User: How can a nanobody grip a site where exposed hydrophobic side chains sit beside acidic and polar ones? The target is a FeoA family protein from Fusobacterium.

Target sequence: MVVPLAFAEQNKYFTIKNINSSSREKITLAEKGICTGNKICLIKNTSDNFIVKIGQCQYVIGFGFARNIMVEC

Starting nanobody: QVQLQESGGGLVQAGGSLRLSCAASGRTISTLIIGWFRQAPGKEREFVATVRPRFDLTVYADFVKGRFTLSRDNAKNMVYLQMNSLKPEDTAVYYCGALKNYGRFNREDSYDYWGQGTQVTVSS

Predicted complex (target, then binder):
């Protein structure tokens, strides 16, 4: 099942299936290692802010990004 | 606490439409994940659709195939499930539930509150 990261279960790694955003936004995410095929873990999920882990790095992303990052559950 | 009440069920012919309503009280739905589940006789409750609070992000079960549309009216504290192109296999009791914690939105055991259900019967 492919779902937005905003719906993903916390503290589990998922593979990014695709990213439904603009080319500029994709470049911004890719600089953080958030791109198709990579694994991402949702550390904390609130209605507005999402703490994610990619490799050894953690980032805060907003709902606008989290709803457009599609992951395989 | 949250109280949920479904309405809008009934008998319809195959190919027909129904709009189910989920009225919430005791808490605003703007902070809740609201999900629809259904239970046919002899089966477990199965996930149908959910909407995340704020921004109206929705997820549907694969069997929906674009036939159902979930919407939210925060002013009326209501969630609606528009069901179109109904089939006999859609016959079930439909339940709305509320989940406070994000995560396992498609699992019935993750929901904290449930309505009493509304019967949908689709004749051939």

Model: It has to cover the oily surface without stranding polar groups away from water. Any effect on binding described here is a computed prediction, as is every structure, and none is a measurement. Residues are numbered sequentially along each chain, not by an antibody scheme.

User: Take Leu99Gly with Tyr102Pro, in the binder's CDR3. Leu99 has no lasting target contact, and Tyr102 rests on the target's Asn45.

Model: This candidate ranks higher and becomes the parent sequence. Gly99 also stays clear of the target, while Pro102 lies against target Phe7. Proline may stiffen the loop and offer a nonpolar face, though either mutation could be responsible.

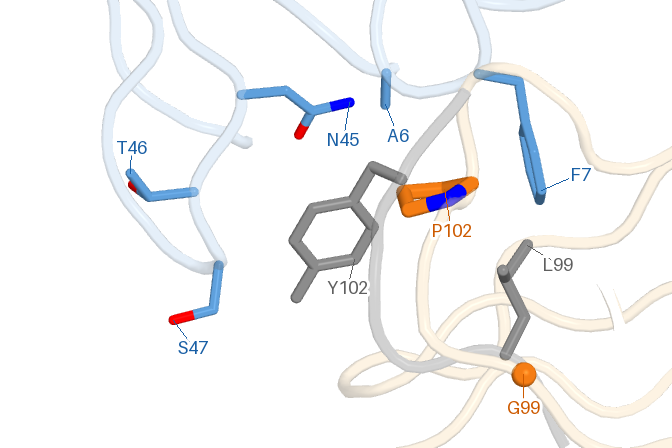
Tyr102Pro and Leu99Gly near target Phe7 and Asn45, with old side chains gray, new ones orange and target residues blue. Only one of the repeated predictions is pictured each time, with dashes for its possible hydrogen bonds; the discussion ignores those that don't recur across predictions.

User: What about Gly103Ser and Phe105Tyr, also in CDR3? Gly103 grazes target Phe7, Ala8 and Glu9; Phe105 packs against target Met1, Val3 and Phe7.

Model: The pair ranks far lower, with no reliable binding pose. Both add a hydroxyl near a hydrophobic patch, which may be costly to bury.

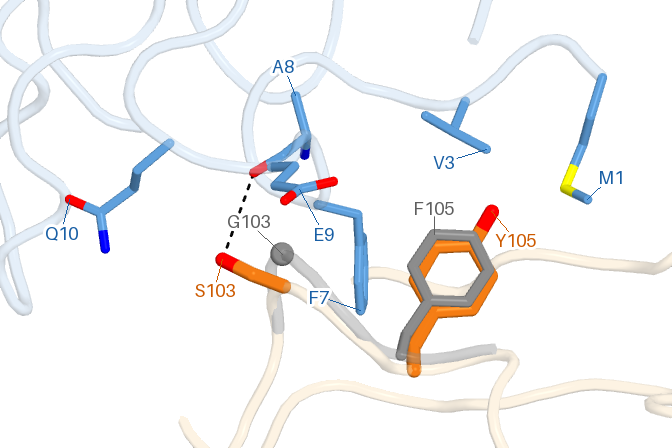
Gly103Ser and Phe105Tyr with target Met1, Val3, Phe7 and Glu9.

User: In CDR2, Arg54 forms a salt bridge with target Asp48, and Phe55 leans on target Phe63. How do Arg54Lys and Phe55His fare?

Model: They rank higher, and both carry forward. Lys54 keeps the salt bridge; His55 still meets Phe63 and adds a hydrogen bond to Asp48. A polar ring plausibly suits this border between aromatic and acidic surface.

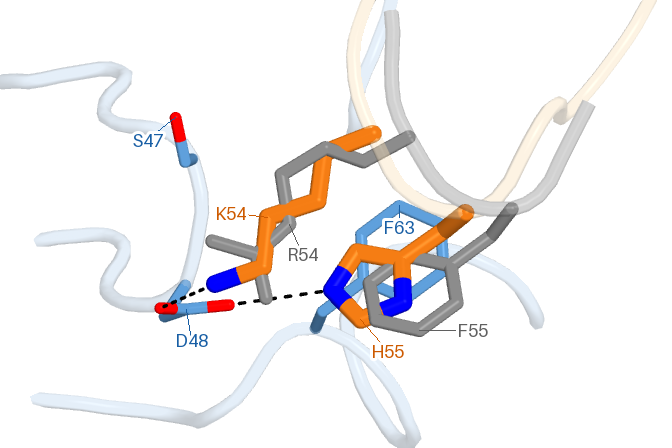
Phe55His and Arg54Lys beside target Ser47, Asp48 and Phe63.

User: And Val51Leu with Pro102Gly? Val51 in CDR2 only brushes target Phe7, while Pro102 sits against it.

Model: That candidate ranks far lower and cannot be placed confidently. Glycine gives up proline's ring and rigidity, although the larger leucine might also disturb CDR2.

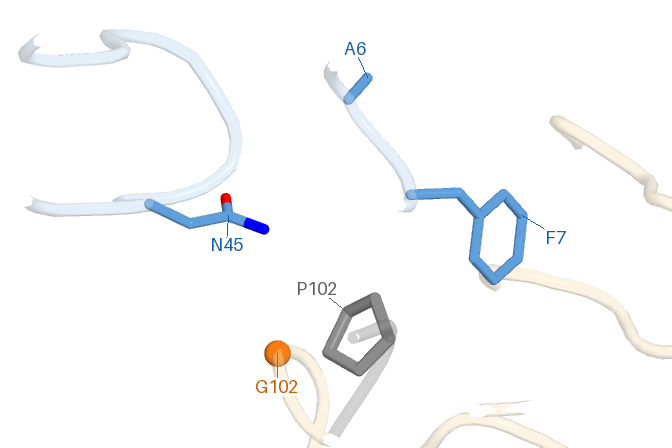
Pro102Gly near target Ala6, Phe7 and Asn45.

User: Consider Thr28Ser, Arg52Asp and Thr58Ala. Thr28 in CDR1 is off the interface, and Thr58 in CDR2 skims target Phe7. Arg52 contacts target Ala6 and Phe7, hydrogen-bonding to Asn45 and the backbone of Ala6 and Thr46.

Model: Together they rank higher and give the new parent sequence. Asp52 keeps only the Phe7 contact, Ser28 and Ala58 behave like their predecessors, and Lys54 now touches target Ser47. Arginine's hydrogen bonds appear dispensable, but the contacts don't readily explain the gain.

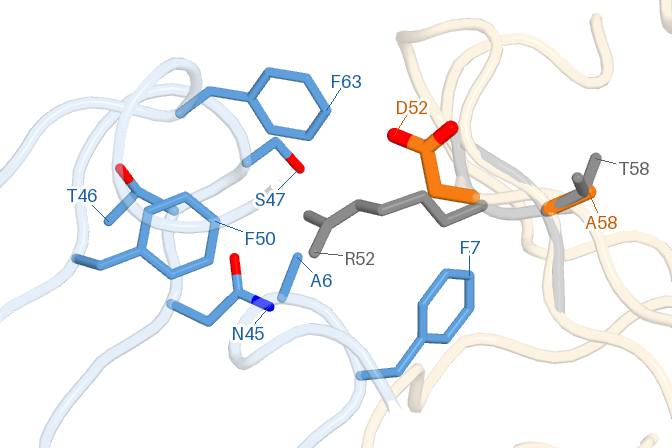
Arg52Asp and Thr58Ala with target Ala6, Phe7, Asn45 and Thr46.

User: What if Gly103Arg and Phe105Leu replace the glycine beside target Phe7 to Glu9 and the ring on target Met1, Val3 and Phe7?

Model: The result ranks far lower, without a dependable pose. Arginine may crowd this close approach, and leucine may cover the patch less fully.

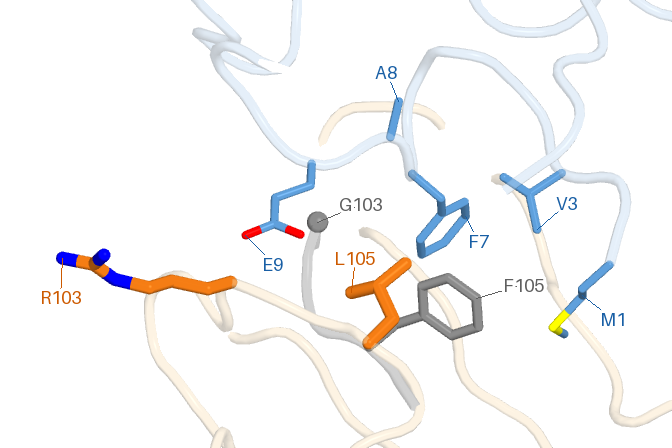
Phe105Leu and Gly103Arg, overlaid on the parent's pose, near target Met1, Val3, Phe7 and Glu9.

User: In CDR2, Thr50 lightly touches target Phe7 and Asp52 packs against it. What do Thr50Ile and Asp52Ser do?

Model: They rank far lower, and no convincing complex emerges. Either could upset the fit around Phe7; the contacts don't say which.

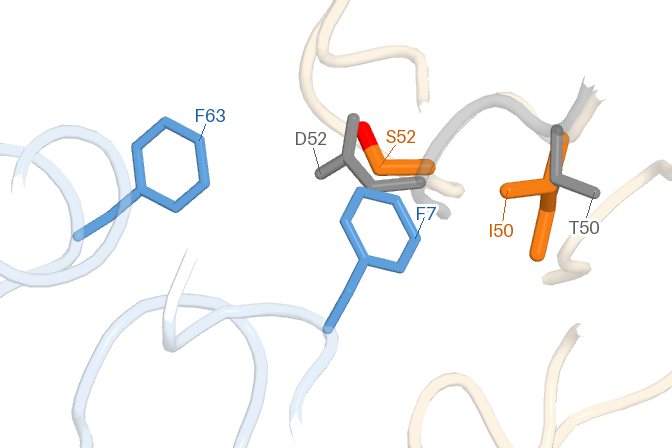
Asp52Ser and Thr50Ile beside target Phe7 and Phe63.

User: How about Ala58Ile and Gly103His? Both old residues just graze target Phe7, and Gly103 also skirts Ala8 and Glu9.

Model: This candidate ranks far lower, its pose uncertain. A light contact need not mean spare room, and both replacements add bulk.

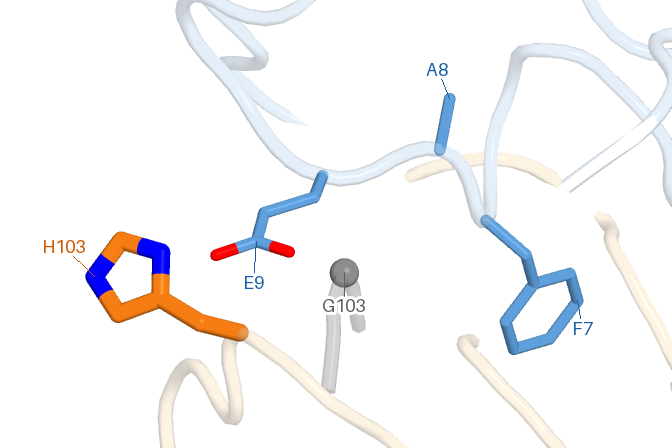
Gly103His, overlaid on the parent's pose, by target Phe7, Ala8 and Glu9.

User: Thr50Tyr and Gly103Trp put aromatic rings at positions that now brush target Phe7. What happens?

Model: With no trustworthy pose, the candidate ranks far lower. Rings can pack well on phenylalanine, but these probably lack the space.

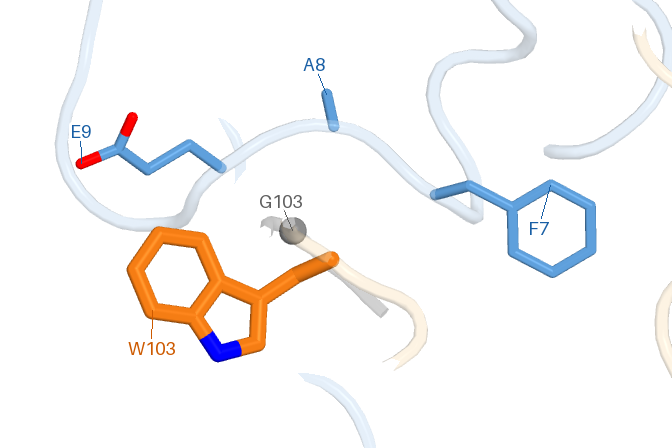
Gly103Trp near target Phe7, Ala8 and Glu9.

User: Take Thr31Asn and Pro53Val. Thr31 in CDR1 makes no steady contact, and Pro53 in CDR2 just reaches target Ser47.

Model: These rank higher and join the parent sequence. Neither new residue holds the target. His55 gains contact with Ser47, while Lys54 stops packing against Ser47 and Asp48 but keeps its salt bridge. Removing proline may let CDR2 settle differently.

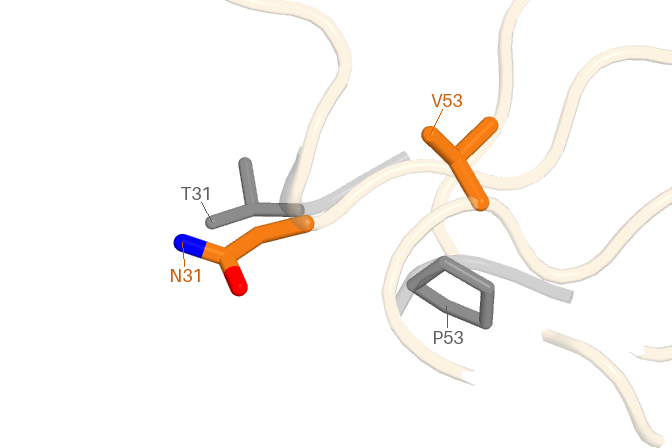
Pro53Val and Thr31Asn, with the old binder overlaid on the new pose and no target residue near enough to draw.

User: What of Asp52Thr, Pro102Thr and Gly103Glu? Asp52 and Pro102 rest on target Phe7, and Gly103 passes Phe7, Ala8 and Glu9.

Model: The trio ranks far lower and finds no credible pose. Two Phe7 partners change at once, and the new glutamate might repel Glu9.

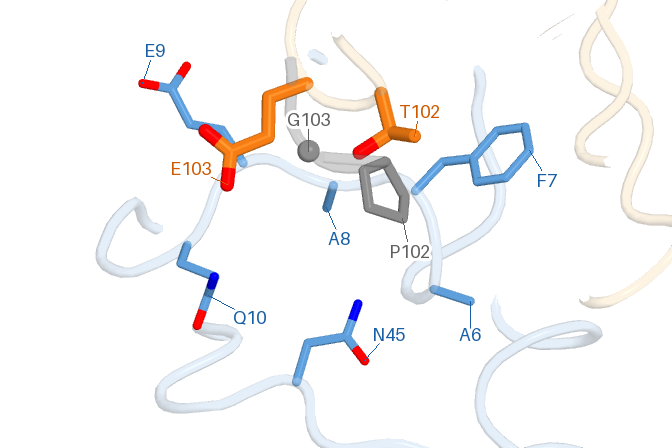
Gly103Glu and Pro102Thr with target Phe7, Ala8, Glu9 and Asn45.

User: And Leu32Tyr with Ile34Val, at CDR1 positions with no lasting target contact?

Model: The ranking is about level, so the parent sequence stays. Both remain off the interface, which may explain the tolerance. Thr50 gains packing on target Phe7, while binder Val59 loses target Pro4.

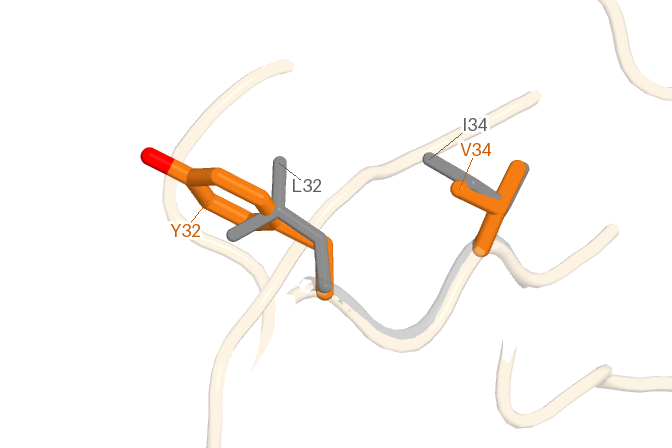
Leu32Tyr and Ile34Val, with no target residue near enough to draw.

User: Lys54 and CDR3's Arg104 form salt bridges with target Asp48 and Glu9 respectively, and Gly103 skims target Phe7 to Glu9. How do Lys54Leu, Gly103Asn and Arg104Ser compare?

Model: They rank far lower. Asn103 hydrogen-bonds to target Asn45 and the backbone of Ala6 and Ala8, so a side chain can fit there. But Leu54 and Ser104 lose hold of the target, and His55 loses its Asp48 bond, which likely outweighs that gain.

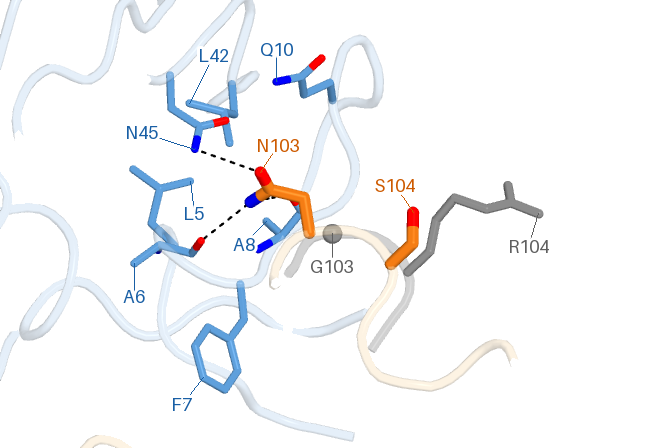
Gly103Asn and Arg104Ser near target Ala6, Ala8 and Asn45.

User: Suppose Gly103Asn comes with Asp52Gln instead, replacing the aspartate on target Phe7?

Model: That ranks lower than the parent sequence. Asn103 makes the same bonds and touches target Gln10. Gln52 keeps Phe7 and bonds to the Ala6 backbone, and Thr50 packs on Phe7. His55, however, trades its Asp48 bond and Ser47 packing for a bond to the Ser47 backbone. The new bonds may not repay that loss or the cost of shedding water.

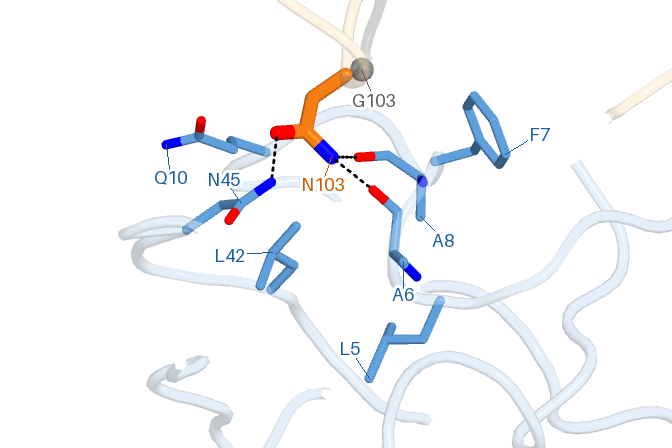
Gly103Asn with target Ala6, Ala8, Gln10 and Asn45.

User: His55 touches target Ser47 and Phe63 and bonds to Asp48; Phe105 covers target Met1, Val3 and Phe7. What about His55Val and Phe105Asp?

Model: The candidate ranks far lower and has no well-defined pose. Valine's side chain cannot hydrogen-bond, and aspartate would bring charge onto oily surface, so both are plausible causes.

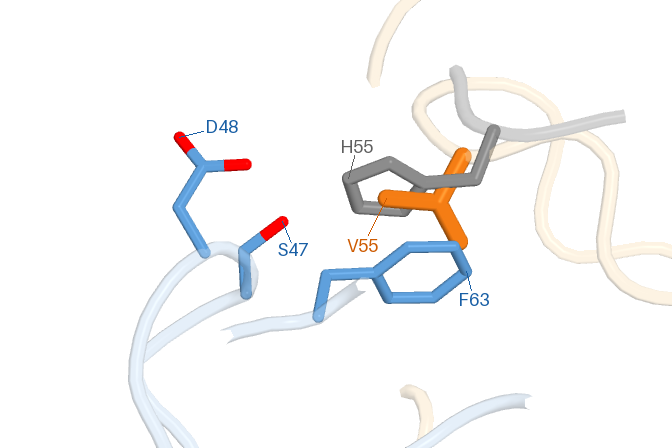
His55Val, overlaid on the parent's pose, beside target Ser47, Asp48 and Phe63.

User: How does Lys54Gly do with Phe105Tyr, altering the salt bridge to target Asp48 and the ring on target Met1, Val3 and Phe7?

Model: It ranks far lower. Tyr105 keeps Met1 and Phe7 but loses Val3. Gly54 has no steady contact, and His55 switches its bond from Asp48 to the Ser47 backbone. Both ends of the interface seem to loosen.

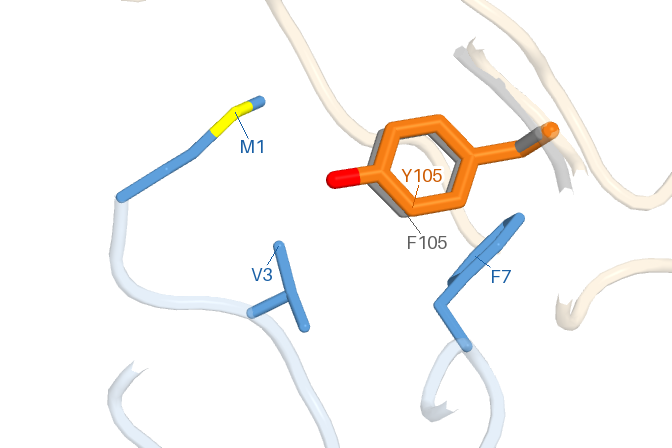
Phe105Tyr against target Met1, Val3 and Phe7.

User: Consider Asp52Tyr and Leu57Glu. Asp52 meets target Phe7, while Leu57 in CDR2 nestles among target Pro4, Phe7, Phe63 and Arg67.

Model: This pair ranks lower. Tyr52 keeps Phe7 and bonds to target Asn45 and Ser47. Glu57 forms a salt bridge with Arg67 but loses Pro4, and His55 again exchanges Asp48 for the Ser47 backbone. A charge between aromatic rings may cost more than the bridge returns.

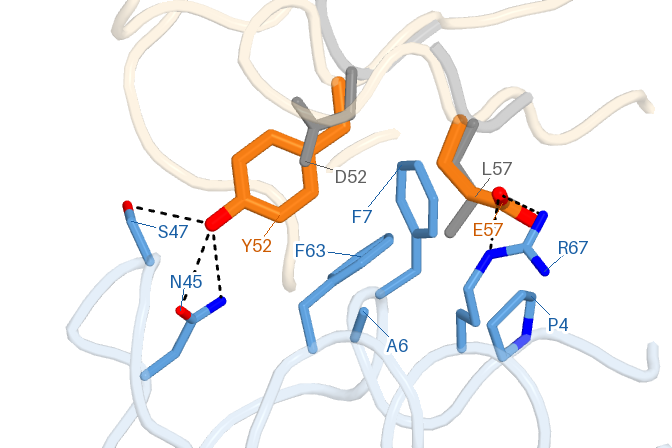
Leu57Glu and Asp52Tyr with target Phe7, Asn45, Ser47, Phe63 and Arg67.

User: And Leu57Arg with Phe105Tyr, where the old residues flank target Phe7, one toward Phe63 and Arg67, the other toward Met1 and Val3?

Model: These rank far lower, with no pose to rely on. Arg57 might repel Arg67, and every candidate with Tyr105 has fared badly.

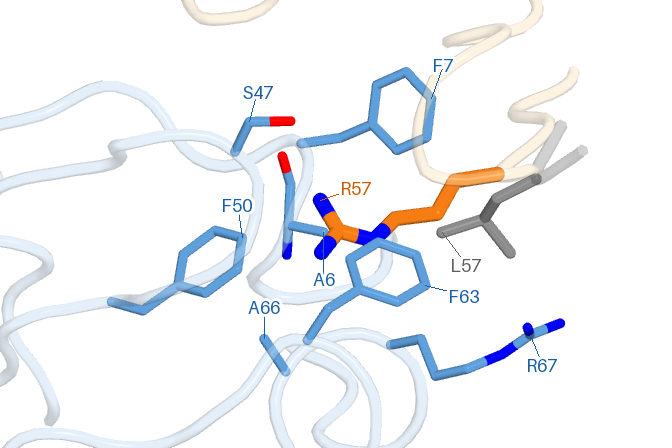
Leu57Arg, overlaid on the parent's pose, near target Phe7, Phe63 and Arg67.

User: What about Leu57Ile and Phe105Leu, which keep those same two partners of target Phe7 hydrophobic?

Model: The candidate ranks far lower and lacks a confident placement. Shape seems to matter as well as hydrophobicity, though neither mutation is tested alone.

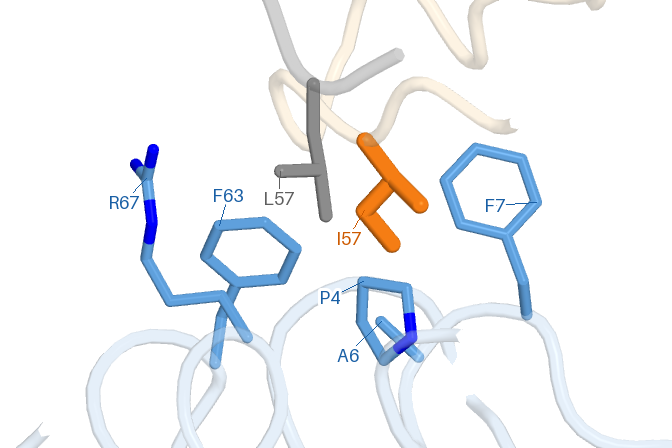
Leu57Ile, overlaid on the parent's pose, among target Pro4, Phe7, Phe63 and Arg67.

User: Which design comes out best, and what does this target want?

Model: The best carries Thr28Ser, Thr31Asn, Arg52Asp, Pro53Val, Arg54Lys, Phe55His, Thr58Ala, Leu99Gly and Tyr102Pro. It ranks far higher than the start, with a confidently predicted interface.

Final sequence: QVQLQESGGGLVQAGGSLRLSCAASGRSISNLIIGWFRQAPGKEREFVATVDVKHDLAVYADFVKGRFTLSRDNAKNMVYLQMNSLKPEDTAVYYCGAGKNPGRFNREDSYDYWGQGTQVTVSS

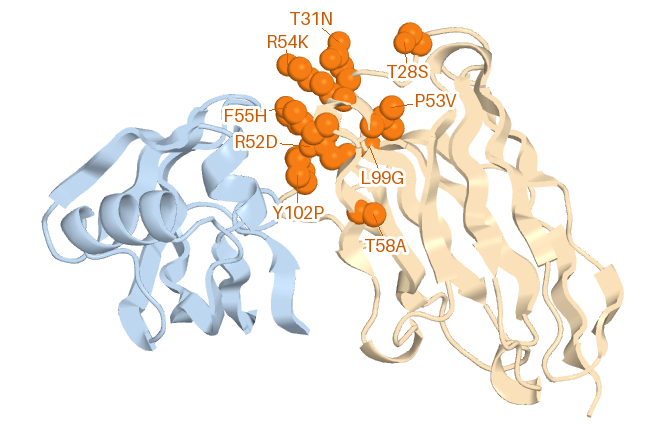
The whole final complex, with the target pale blue, the binder pale orange and side chains that differ from the start as orange spheres.

The predictions favor a close, mostly nonpolar fit around target Phe7: an aromatic Phe105, leucine at 57, Val59 and Pro102, with a short Asp52 alongside. The binder's framework residues Phe47 and Asp62 touch target Met1. At the rim, they favor positive side chains, with Lys54 facing target Asp48 and Arg104 and Arg107 facing target Glu9, plus a polar ring, His55, spanning target Asp48 and Phe63.

They disfavor replacing Gly103 or Phe105, adding bulk at binder position 50, placing charge at 57, or giving up the bonds to Asp48, even for new hydrogen bonds elsewhere. Because the mutations always come in groups, these preferences are inferred from patterns rather than shown position by position.